A surface rich in methionine and other greasy side chains poses a problem of specificity. Burying it from water is favorable, but flexible hydrocarbon accepts many partners, and a binder must settle on one arrangement while accommodating the polar groups scattered nearby. The target here, a DUF1825 domain-containing protein, presents such a surface, mostly on helices. Structures and outcomes alike are computed, with each effect derived by comparing modelled interfaces, and nothing is measured.

The target sequence, possibly one domain of the protein: MSFFNSEVVRAEMTEIQELQEEVYGNVFKFPSMDKEEKKFHVSLLEKLIDKQRILYTRLSLSDDPEAKQMKDNIYESAKMMGLPDGTDMNVVFNNMSKMLDVMKDQIDKTGSDL

The starting design, a 78-residue minibinder: DLEEIKRFLDYLERRFEEKAKDSSSSREARPFEDNIRFIRRLRRAVDRAEENGESDDDFELFMASAEIILALRYFRLI

This is the structural model for those sequences.
Amino acid sequence: MSFFNSEVVRAEMTEIQELQEEVYGNVFKFPSMDKEEKKFHVSLLEKLIDKQRILYTRLSLSDDPEAKQMKDNIYESAKMMGLPDGTDMNVVFNNMSKMLDVMKDQIDKTGSDL
Amino acid sequence: DLEEIKRFLDYLERRFEEKAKDSSSSREARPFEDNIRFIRRLRRAVDRAEENGESDDDFELFMASAEIILALRYFRLI
Repeated sequence: MSFFNSEVVRAEMTEIQELQEEVYGNVFKFPSMDKEEKKFHVSLLEKLIDKQRILYTRLSLSDDPEAKQMKDNIYESAKMMGLPDGTDMNVVFNNMSKMLDVMKDQIDKTGSDL
Repeated sequence: DLEEIKRFLDYLERRFEEKAKDSSSSREARPFEDNIRFIRRLRRAVDRAEENGESDDDFELFMASAEIILALRYFRLI
């Protein structure tokens, strides 16, 4: 069975797509969000990053040529963003998660939204 | 700070413009053009937030969120 025809992979991709639609569509409303709305938005980003990390791990473990090609495409995209050759995508995902943790702390501290 | 954010957005826009120009077809260029439009929306949102007097902290949080979203769009797992 090909990687992209797996029921597990297809369900994960659907979940990612739904999260992307919600998060990407709403980010421009962030300045008008109150504190709880901002926290919810960040929680959706956290969930999205976690799901993409899991899917990337599945790509890395697969022998399917299509999965290998997708992994190579992601790596080439990272290089275009200026990441060094040989950058581990898990480091990239970890840095995003650390940024989200800082954001959650900052939202709690400012508490200025009404 | 606000000026650093604007410089970062200009940098990313330039990088995506270069990728779109290097593309051999409209289909290959489309993802980069989509990201250029997203960056331009971000820049307009930055200008609006500045005009509305939003705090630097709120604005930095907005930009951190948008940077993560932009990276996820660029890395396009699906």

The starting design has no reliably predicted placement on the target. It serves as the first working design, the best so far, from which each variant is made and against which it is judged. Replacements are always in the binder.

## Variant 1: position 38

Once Phe38 to His is made in the second helix, the binder is predicted to grip the target more loosely than the working design does. The ring becomes smaller and more polar, but neither design has a dependable placement, so no particular contact can be blamed.

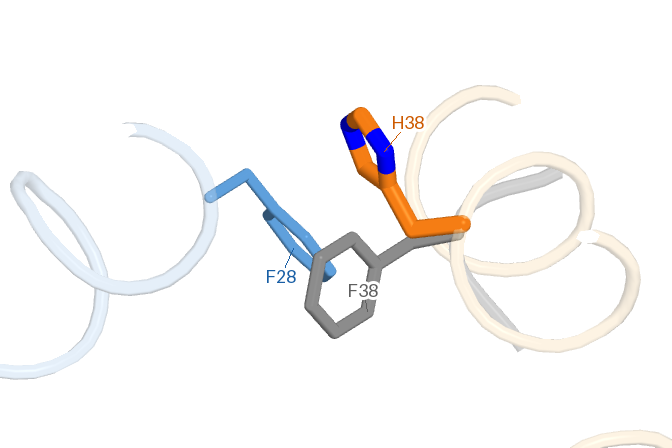
Phe38 to His near target Phe28, with the old binder laid onto the new pose, the old side chain in gray, the new in orange and target residues in blue. Each close-up shows one of several predicted models, with close polar atoms joined by dashes; the description keeps to bonds found in a majority of the models.

## Variant 2: positions 12, 41, 42 and 78

In silico, Leu12 to Met, Arg41 to Ser, Leu42 to Ala and Ile78 to Thr together should leave affinity about the same. Contacts can now be assigned: Met12, in the first helix, meets target Met81, while Ser41 and Ala42, in the second, lie against target Phe28. Thr78, in the tail, finds no lasting partner. These contacts bring no predicted advantage, and the set is not kept.

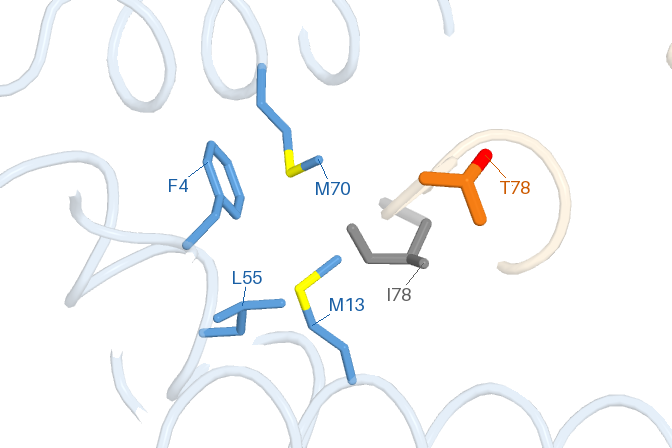
Ile78 to Thr, with target Phe4, Met13, Leu55 and Met70.

## Variant 3: positions 61, 62, 65 and 68

Leu61 to Met, Phe62 to Pro, Ser65 to Tyr and Ile68 to Met are together predicted to reduce affinity. All lie in the third helix, and the placement remains uncertain. Proline lacks the backbone NH that a helix needs and may distort it, though its effect cannot be separated from the others.

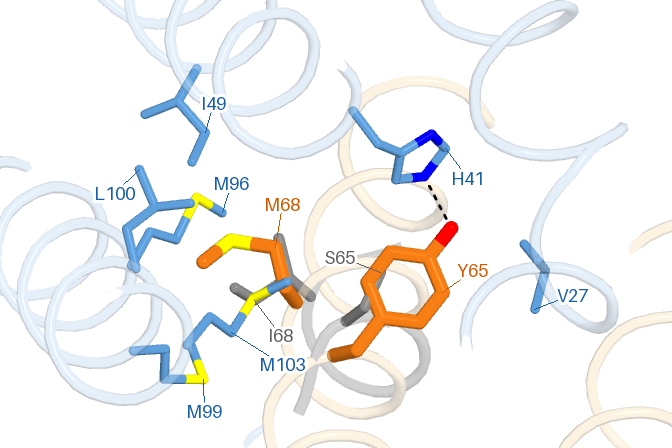
Ile68 to Met and Ser65 to Tyr, with target residues including Val27, His41, Met96 and Met103.

## Variant 4: positions 62 and 68

When Phe62 to Val and Ile68 to Tyr are introduced, the modelled complex is weaker. The pair removes one aromatic ring from the third helix and adds another farther along. With no trustworthy arrangement before or after, contacts offer no explanation.

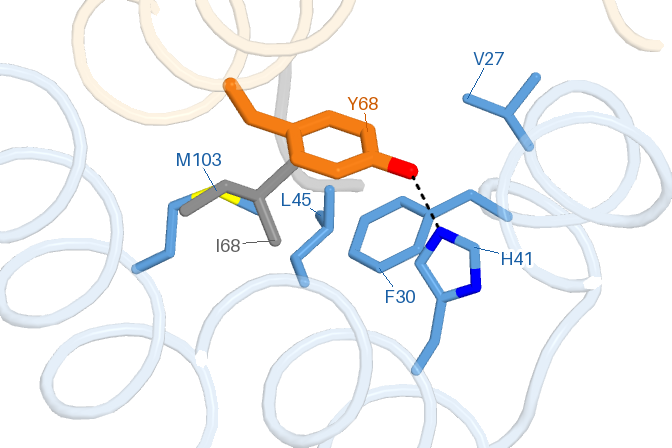
Ile68 to Tyr, with the old binder laid onto the new pose, near target Val27, Phe30, His41, Leu45 and Met103.

## Variant 5: positions 58, 61, 67 and 68

Once Asp58 to Arg, Leu61 to Lys, Glu67 to Ile and Ile68 to Met are made, the binder is expected to hold the target more loosely. The third helix trades two negative charges for two positive ones, one at a formerly greasy position. That may suit a hydrophobic site poorly, but the placement is again unresolved.

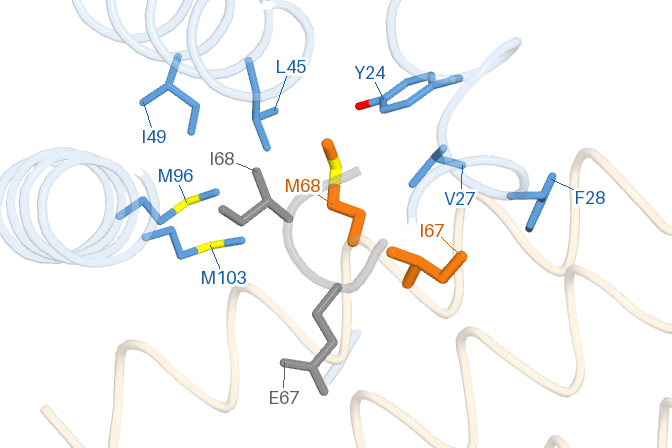
Ile68 to Met and Glu67 to Ile, with target residues including Tyr24, Val27, Leu45 and Met96.

## Variant 6: positions 67 and 69

In silico, Glu67 to Ala with Ile69 to Arg should lower affinity. Arginine is costly to bury without a partner, a possible cause that this still uncertain complex cannot confirm. The starting sequence remains the working design.

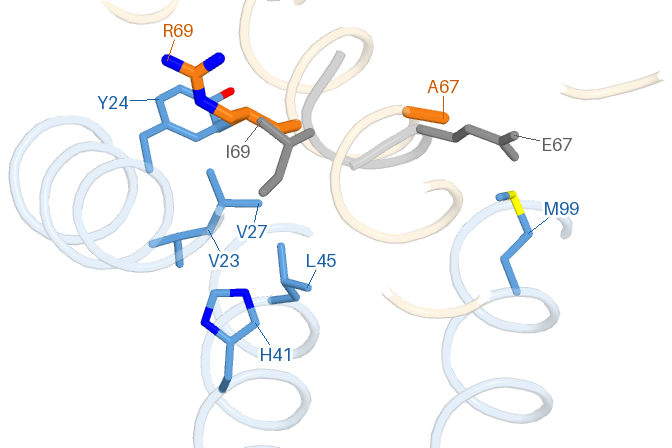
Ile69 to Arg and Glu67 to Ala, with target residues including Val23, Tyr24, Val27 and Leu45.

## Variant 7: position 65

Ser65 to Gln is predicted to be strongly affinity-enhancing. The binder now takes up a well-defined position. From the third helix, Gln65 hydrogen-bonds to the target's Val27 backbone and His41 side chain, and rests against target Val27, Phe30 and Met103. Glutamine reaches farther than serine, and its amide both donates and accepts hydrogen bonds. Because such bonds are directional, they plausibly fix the register of an otherwise slippery interface. This variant becomes the working design.

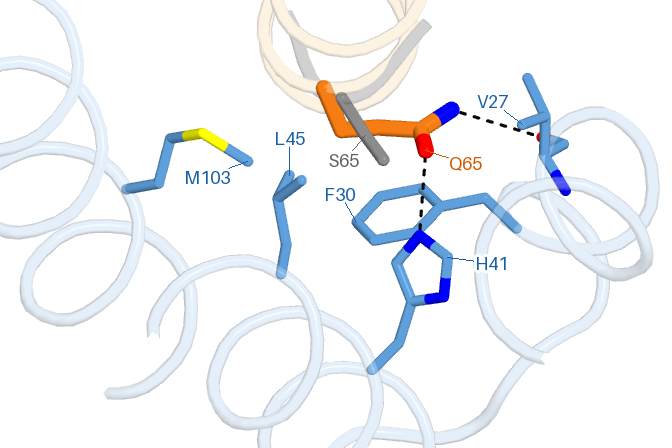
Ser65 to Gln, with target Val27, Phe30, His41, Leu45 and Met103.

## Variant 8: position 76

When Arg76 to Ile is introduced in the tail, the predicted complex is weaker. Arginine only grazes target Met70, whereas isoleucine lies against target Gln52. Elsewhere, binder Tyr11 loses its hydrogen bond to the backbone of target Met80, binder Ile68 leaves target Met96, and binder Phe75 exchanges target Ala78 for Ile74. These shifts may outweigh the new packing in this setting, and Arg76 stays.

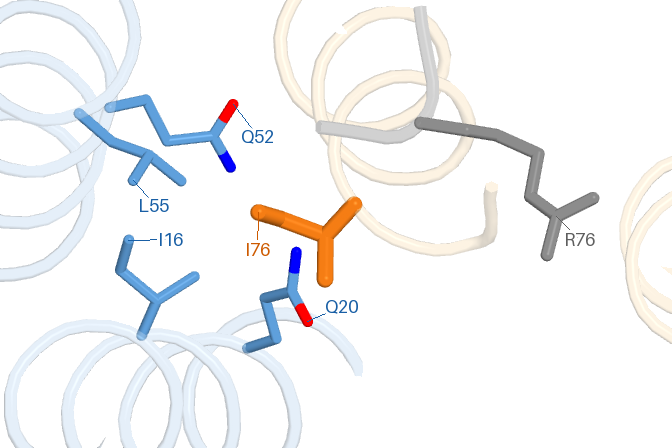
Arg76 to Ile, with target Ile16, Gln20, Gln52 and Leu55.

## Variant 9: position 62

Once Phe62 to Met is made, the binder is predicted to grip far more loosely. The phenylalanine ring spans target Phe28, Phe30 and Pro31, but methionine keeps only Pro31. Despite some new packing elsewhere, binder Leu61 and Ala64 slip from target Ile107 and Met103, respectively, and the bond from binder Tyr11 is lost. The ring appears to help seat this end of the third helix, at least with the present neighbors, and it is retained.

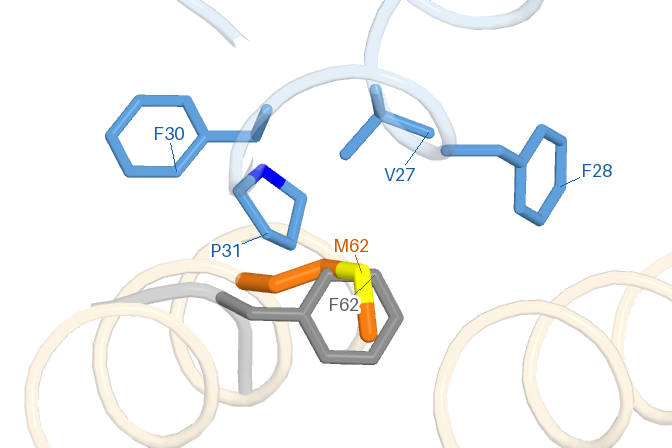
Phe62 to Met, with target Val27, Phe28, Phe30 and Pro31.

## Variant 10: positions 11, 42, 61 and 74

In silico, Tyr11 to His, Leu42 to Pro, Leu61 to Phe and Tyr74 to Arg should lower affinity sharply. The defined placement disappears. All the original residues touch the target: Tyr11 bonds to its Met80 backbone, Leu42 meets its Phe28, Leu61 lies among its Phe30, Met103, Gln106 and Ile107, and Tyr74 covers its Ser77, Met80 and Met81. Proline within the second helix is a suspect, but any of the replacements could contribute.

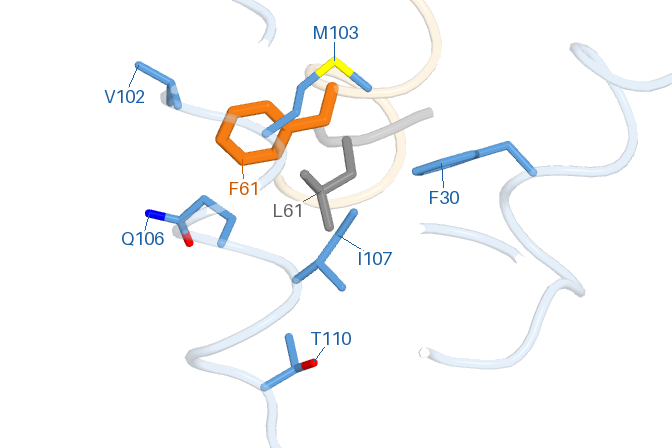
Leu61 to Phe, with target residues including Phe30, Met103, Gln106 and Ile107.

## Variant 11: positions 69, 71, 74 and 75

Ile69 to Thr, Ala71 to Phe, Tyr74 to Asn and Phe75 to Leu, all in the third helix, are together predicted to enhance affinity. Where Ala71 touches only target Met81, Phe71 also reaches target Ala78, Leu83, Val92 and Met96. Leu75 keeps the old ring's contacts with target Ala78 and Met89, releases Ser77, Met81 and Val92, and adds Ile74 and Phe93. In effect, the aromatic bulk moves back one turn, where it seems to fill the hydrophobic space better.

Asn74 gives up target Met80 but stays on Met81 and hydrogen-bonds to the Ser77 backbone. Thr69 retains target Val23, Tyr24 and Val27 while losing Leu45. No single replacement can be credited, and all four enter the working design.

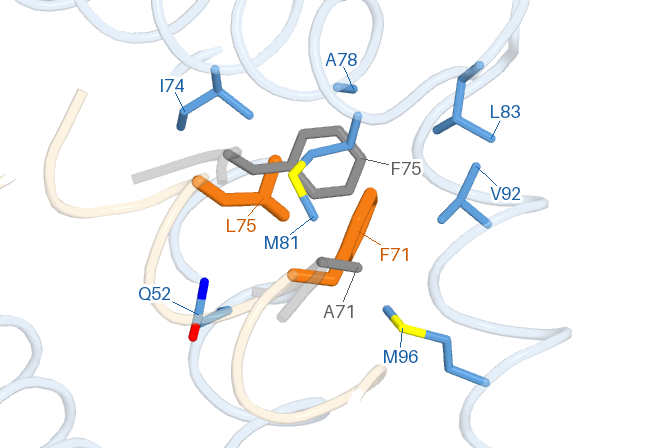
Phe75 to Leu and Ala71 to Phe, with target residues including Ile74, Ala78, Met81, Leu83, Val92 and Met96.

## Variant 12: position 27

When Arg27 to Met is introduced in the second helix, the modelled complex is essentially no different. Neither side chain keeps contact with the target, which probably explains why removing the charge matters so little. Arg27 is kept.

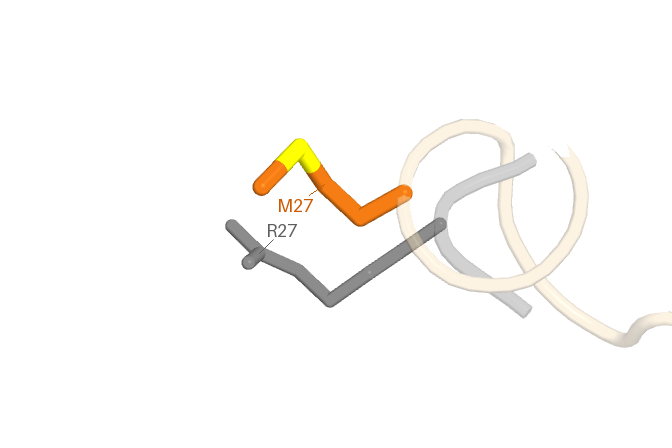
Arg27 to Met, with no target residue close enough to be drawn.

## Variant 13: positions 62 and 76

Once Phe62 to Asp and Arg76 to Ile are made, the binder is expected to grip about as tightly as the working design does. Asp62 keeps target Pro31 but abandons Val27, Phe28 and Phe30. Arg76, by now, lies against target Gln20. Ile76 bonds to that residue through its own backbone and packs against target Gln52, Leu55 and Ile74, while binder Arg73 gains a hydrogen bond to target Tyr24. Gains at the tail may offset the missing ring, so Phe62 is not indispensable in every setting. Neither replacement is carried forward.

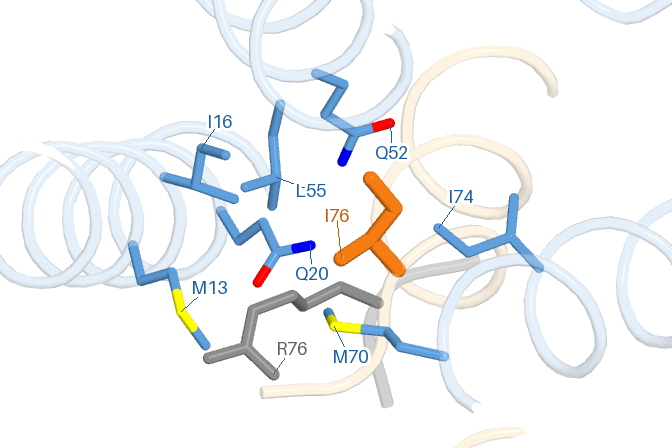
Arg76 to Ile, with target residues including Gln20, Gln52, Leu55 and Ile74.

## Variant 14: positions 38 and 76

In silico, Phe38 to Ala with Arg76 to Ile should lower affinity. Ile76 makes the same contacts as in the preceding variant. Ala38 still touches target Tyr24 and Phe28 but cannot reach Val27, and binder Phe62 and Gln65 also lose their packing against that valine. The ring at 38 may support this whole cluster, although the pairing leaves that an inference. The working design is unchanged.

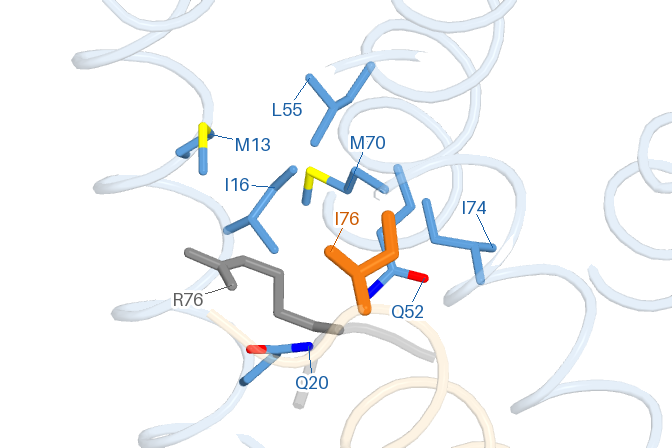
Arg76 to Ile, with target residues including Met13, Gln20, Gln52, Leu55 and Ile74.

## Variant 15: positions 69 and 78

Thr69 to Leu with Ile78 to Tyr is predicted to be strongly affinity-reducing. Leu69 keeps the threonine's partners, adds target Leu45 and bonds through its backbone to target Tyr24. Tyr78 leaves target Ser77 and merely brushes Met70 and Asn73. Binder Leu61, Phe62 and Leu70 lose target Ile107, Phe30 and Met81, respectively, although binder Asp58 gains a salt bridge to target Lys38. The larger side chains may shift the third helix, but this mixture of gains and losses does not explain so large a predicted fall.

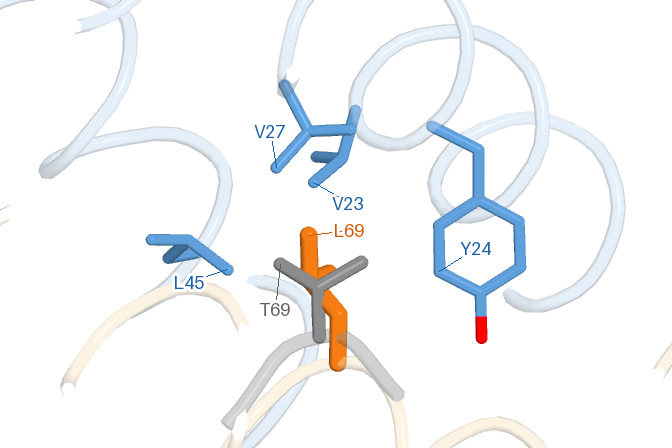
Thr69 to Leu, with target Val23, Tyr24, Val27 and Leu45.

## Variant 16: position 28

When Glu28 to Gln is introduced, the predicted complex is about as tight as before. This second-helix position has no persistent target contact as either acid or amide, so its charge appears unimportant to recognition. Glu28 stays.

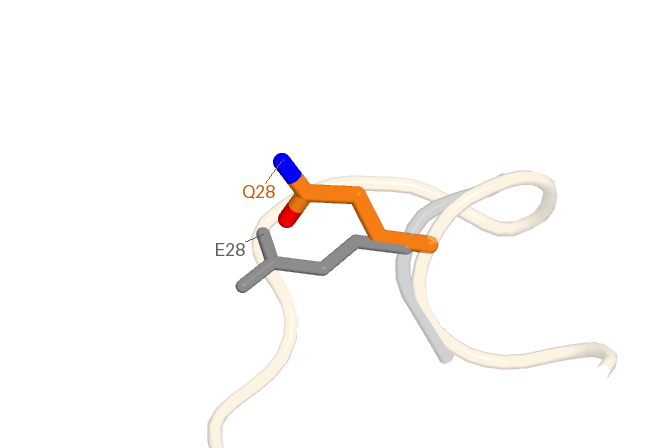
Glu28 to Gln, with no target residue near enough to be drawn.

## Variant 17: positions 16 and 74

Once Phe16 to Leu and Asn74 to Asp are made, the binder is predicted to hold more loosely. In the first helix, Phe16 rests on target Met80, which leucine scarcely reaches. Asp74 stays against target Met81 but, lacking an amide donor, loses the bond to the target's Ser77 backbone. Either thinner packing or a charge beside methionine could be responsible, and both replacements are dropped.

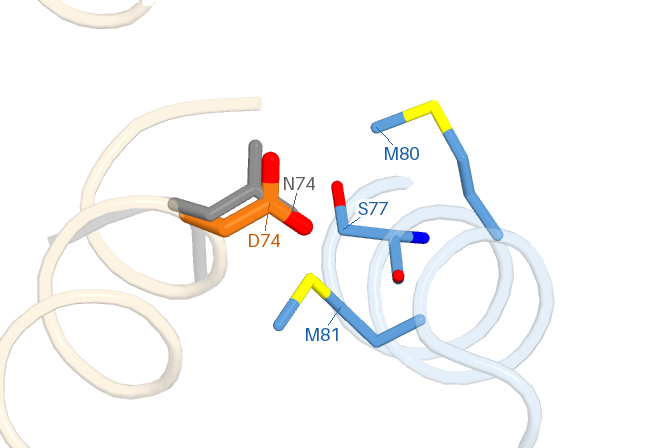
Asn74 to Asp, with target Ser77, Met80 and Met81.

## Variant 18: positions 76 and 78

In silico, Arg76 to Ile with Ile78 to Gln should raise affinity. Ile76 again exchanges packing on target Gln20 for a backbone bond to it, and nestles against target Gln52, Leu55 and Ile74. Gln78 moves from target Ser77 to Met13, lying against it and hydrogen-bonding to its backbone. Binder Leu61 leaves target Phe30, and the Asn74 side chain loses its bond to target Ser77, so neither contact seems essential. Isoleucine alone is unfavorable in an earlier setting, so its value probably depends on the rebuilt third helix, on Gln78, or on both. The pair is kept.

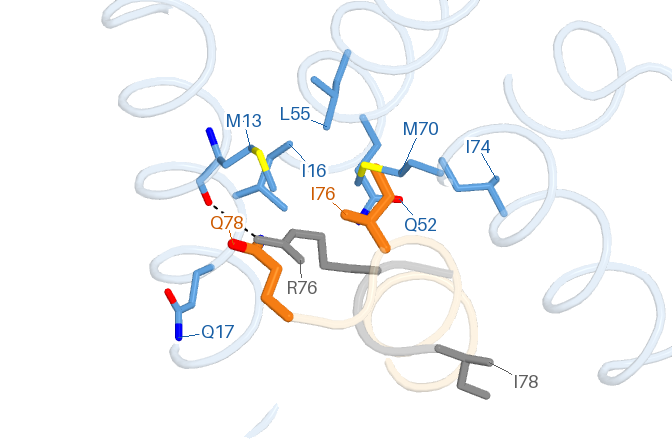
Arg76 to Ile and Ile78 to Gln, with target residues including Met13, Gln52, Leu55 and Ile74.

## What the site asks of a binder

The best design overall is variant 18, which carries Gln65, Thr69, Phe71, Asn74, Leu75, Ile76 and Gln78. It has a confidently modelled interface and is predicted to bind far better than the start.

Its sequence: DLEEIKRFLDYLERRFEEKAKDSSSSREARPFEDNIRFIRRLRRAVDRAEENGESDDDFELFMAQAEITLFLRNLILQ

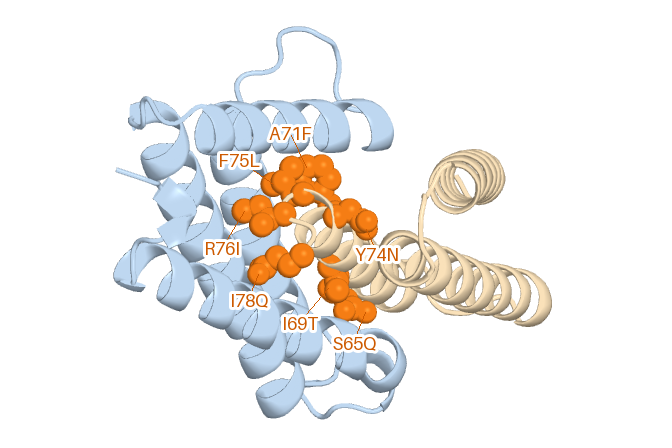
The whole final complex, with the target in pale blue, the binder in pale orange and the side chains that differ from the start as orange spheres.

The predictions favor a hydrophobic third helix located by a few directional bonds. The clearest requirement is Gln65, whose amide reaches the target's Val27 backbone and His41. Around it they favor rings at binder positions 38 and 62 for the target surface from Tyr24 to Pro31, a compact Thr69, and aliphatic Leu61 and Ile68 against the target stretch from Met99 to Ile107.

Farther along, the favored combination puts a ring at 71 among target Met81, Leu83, Val92 and Met96, leucines at 72 and 75, and a neutral amide at 74. The first helix covers target Met80, notably through Tyr11 and Phe16. In the tail, Ile76 and Gln78 are favored as a pair, while binder positions 27 and 28 tolerate the changes tried.

The predictions disfavor thinning the rings at 16, 38 or 62 without compensation, enlarging 69 and 78 together, and placing proline in the contacting helices or charge at 61, 69 or 74. Most of these warnings come from combined replacements, so they apply more firmly to the combinations than to any one residue.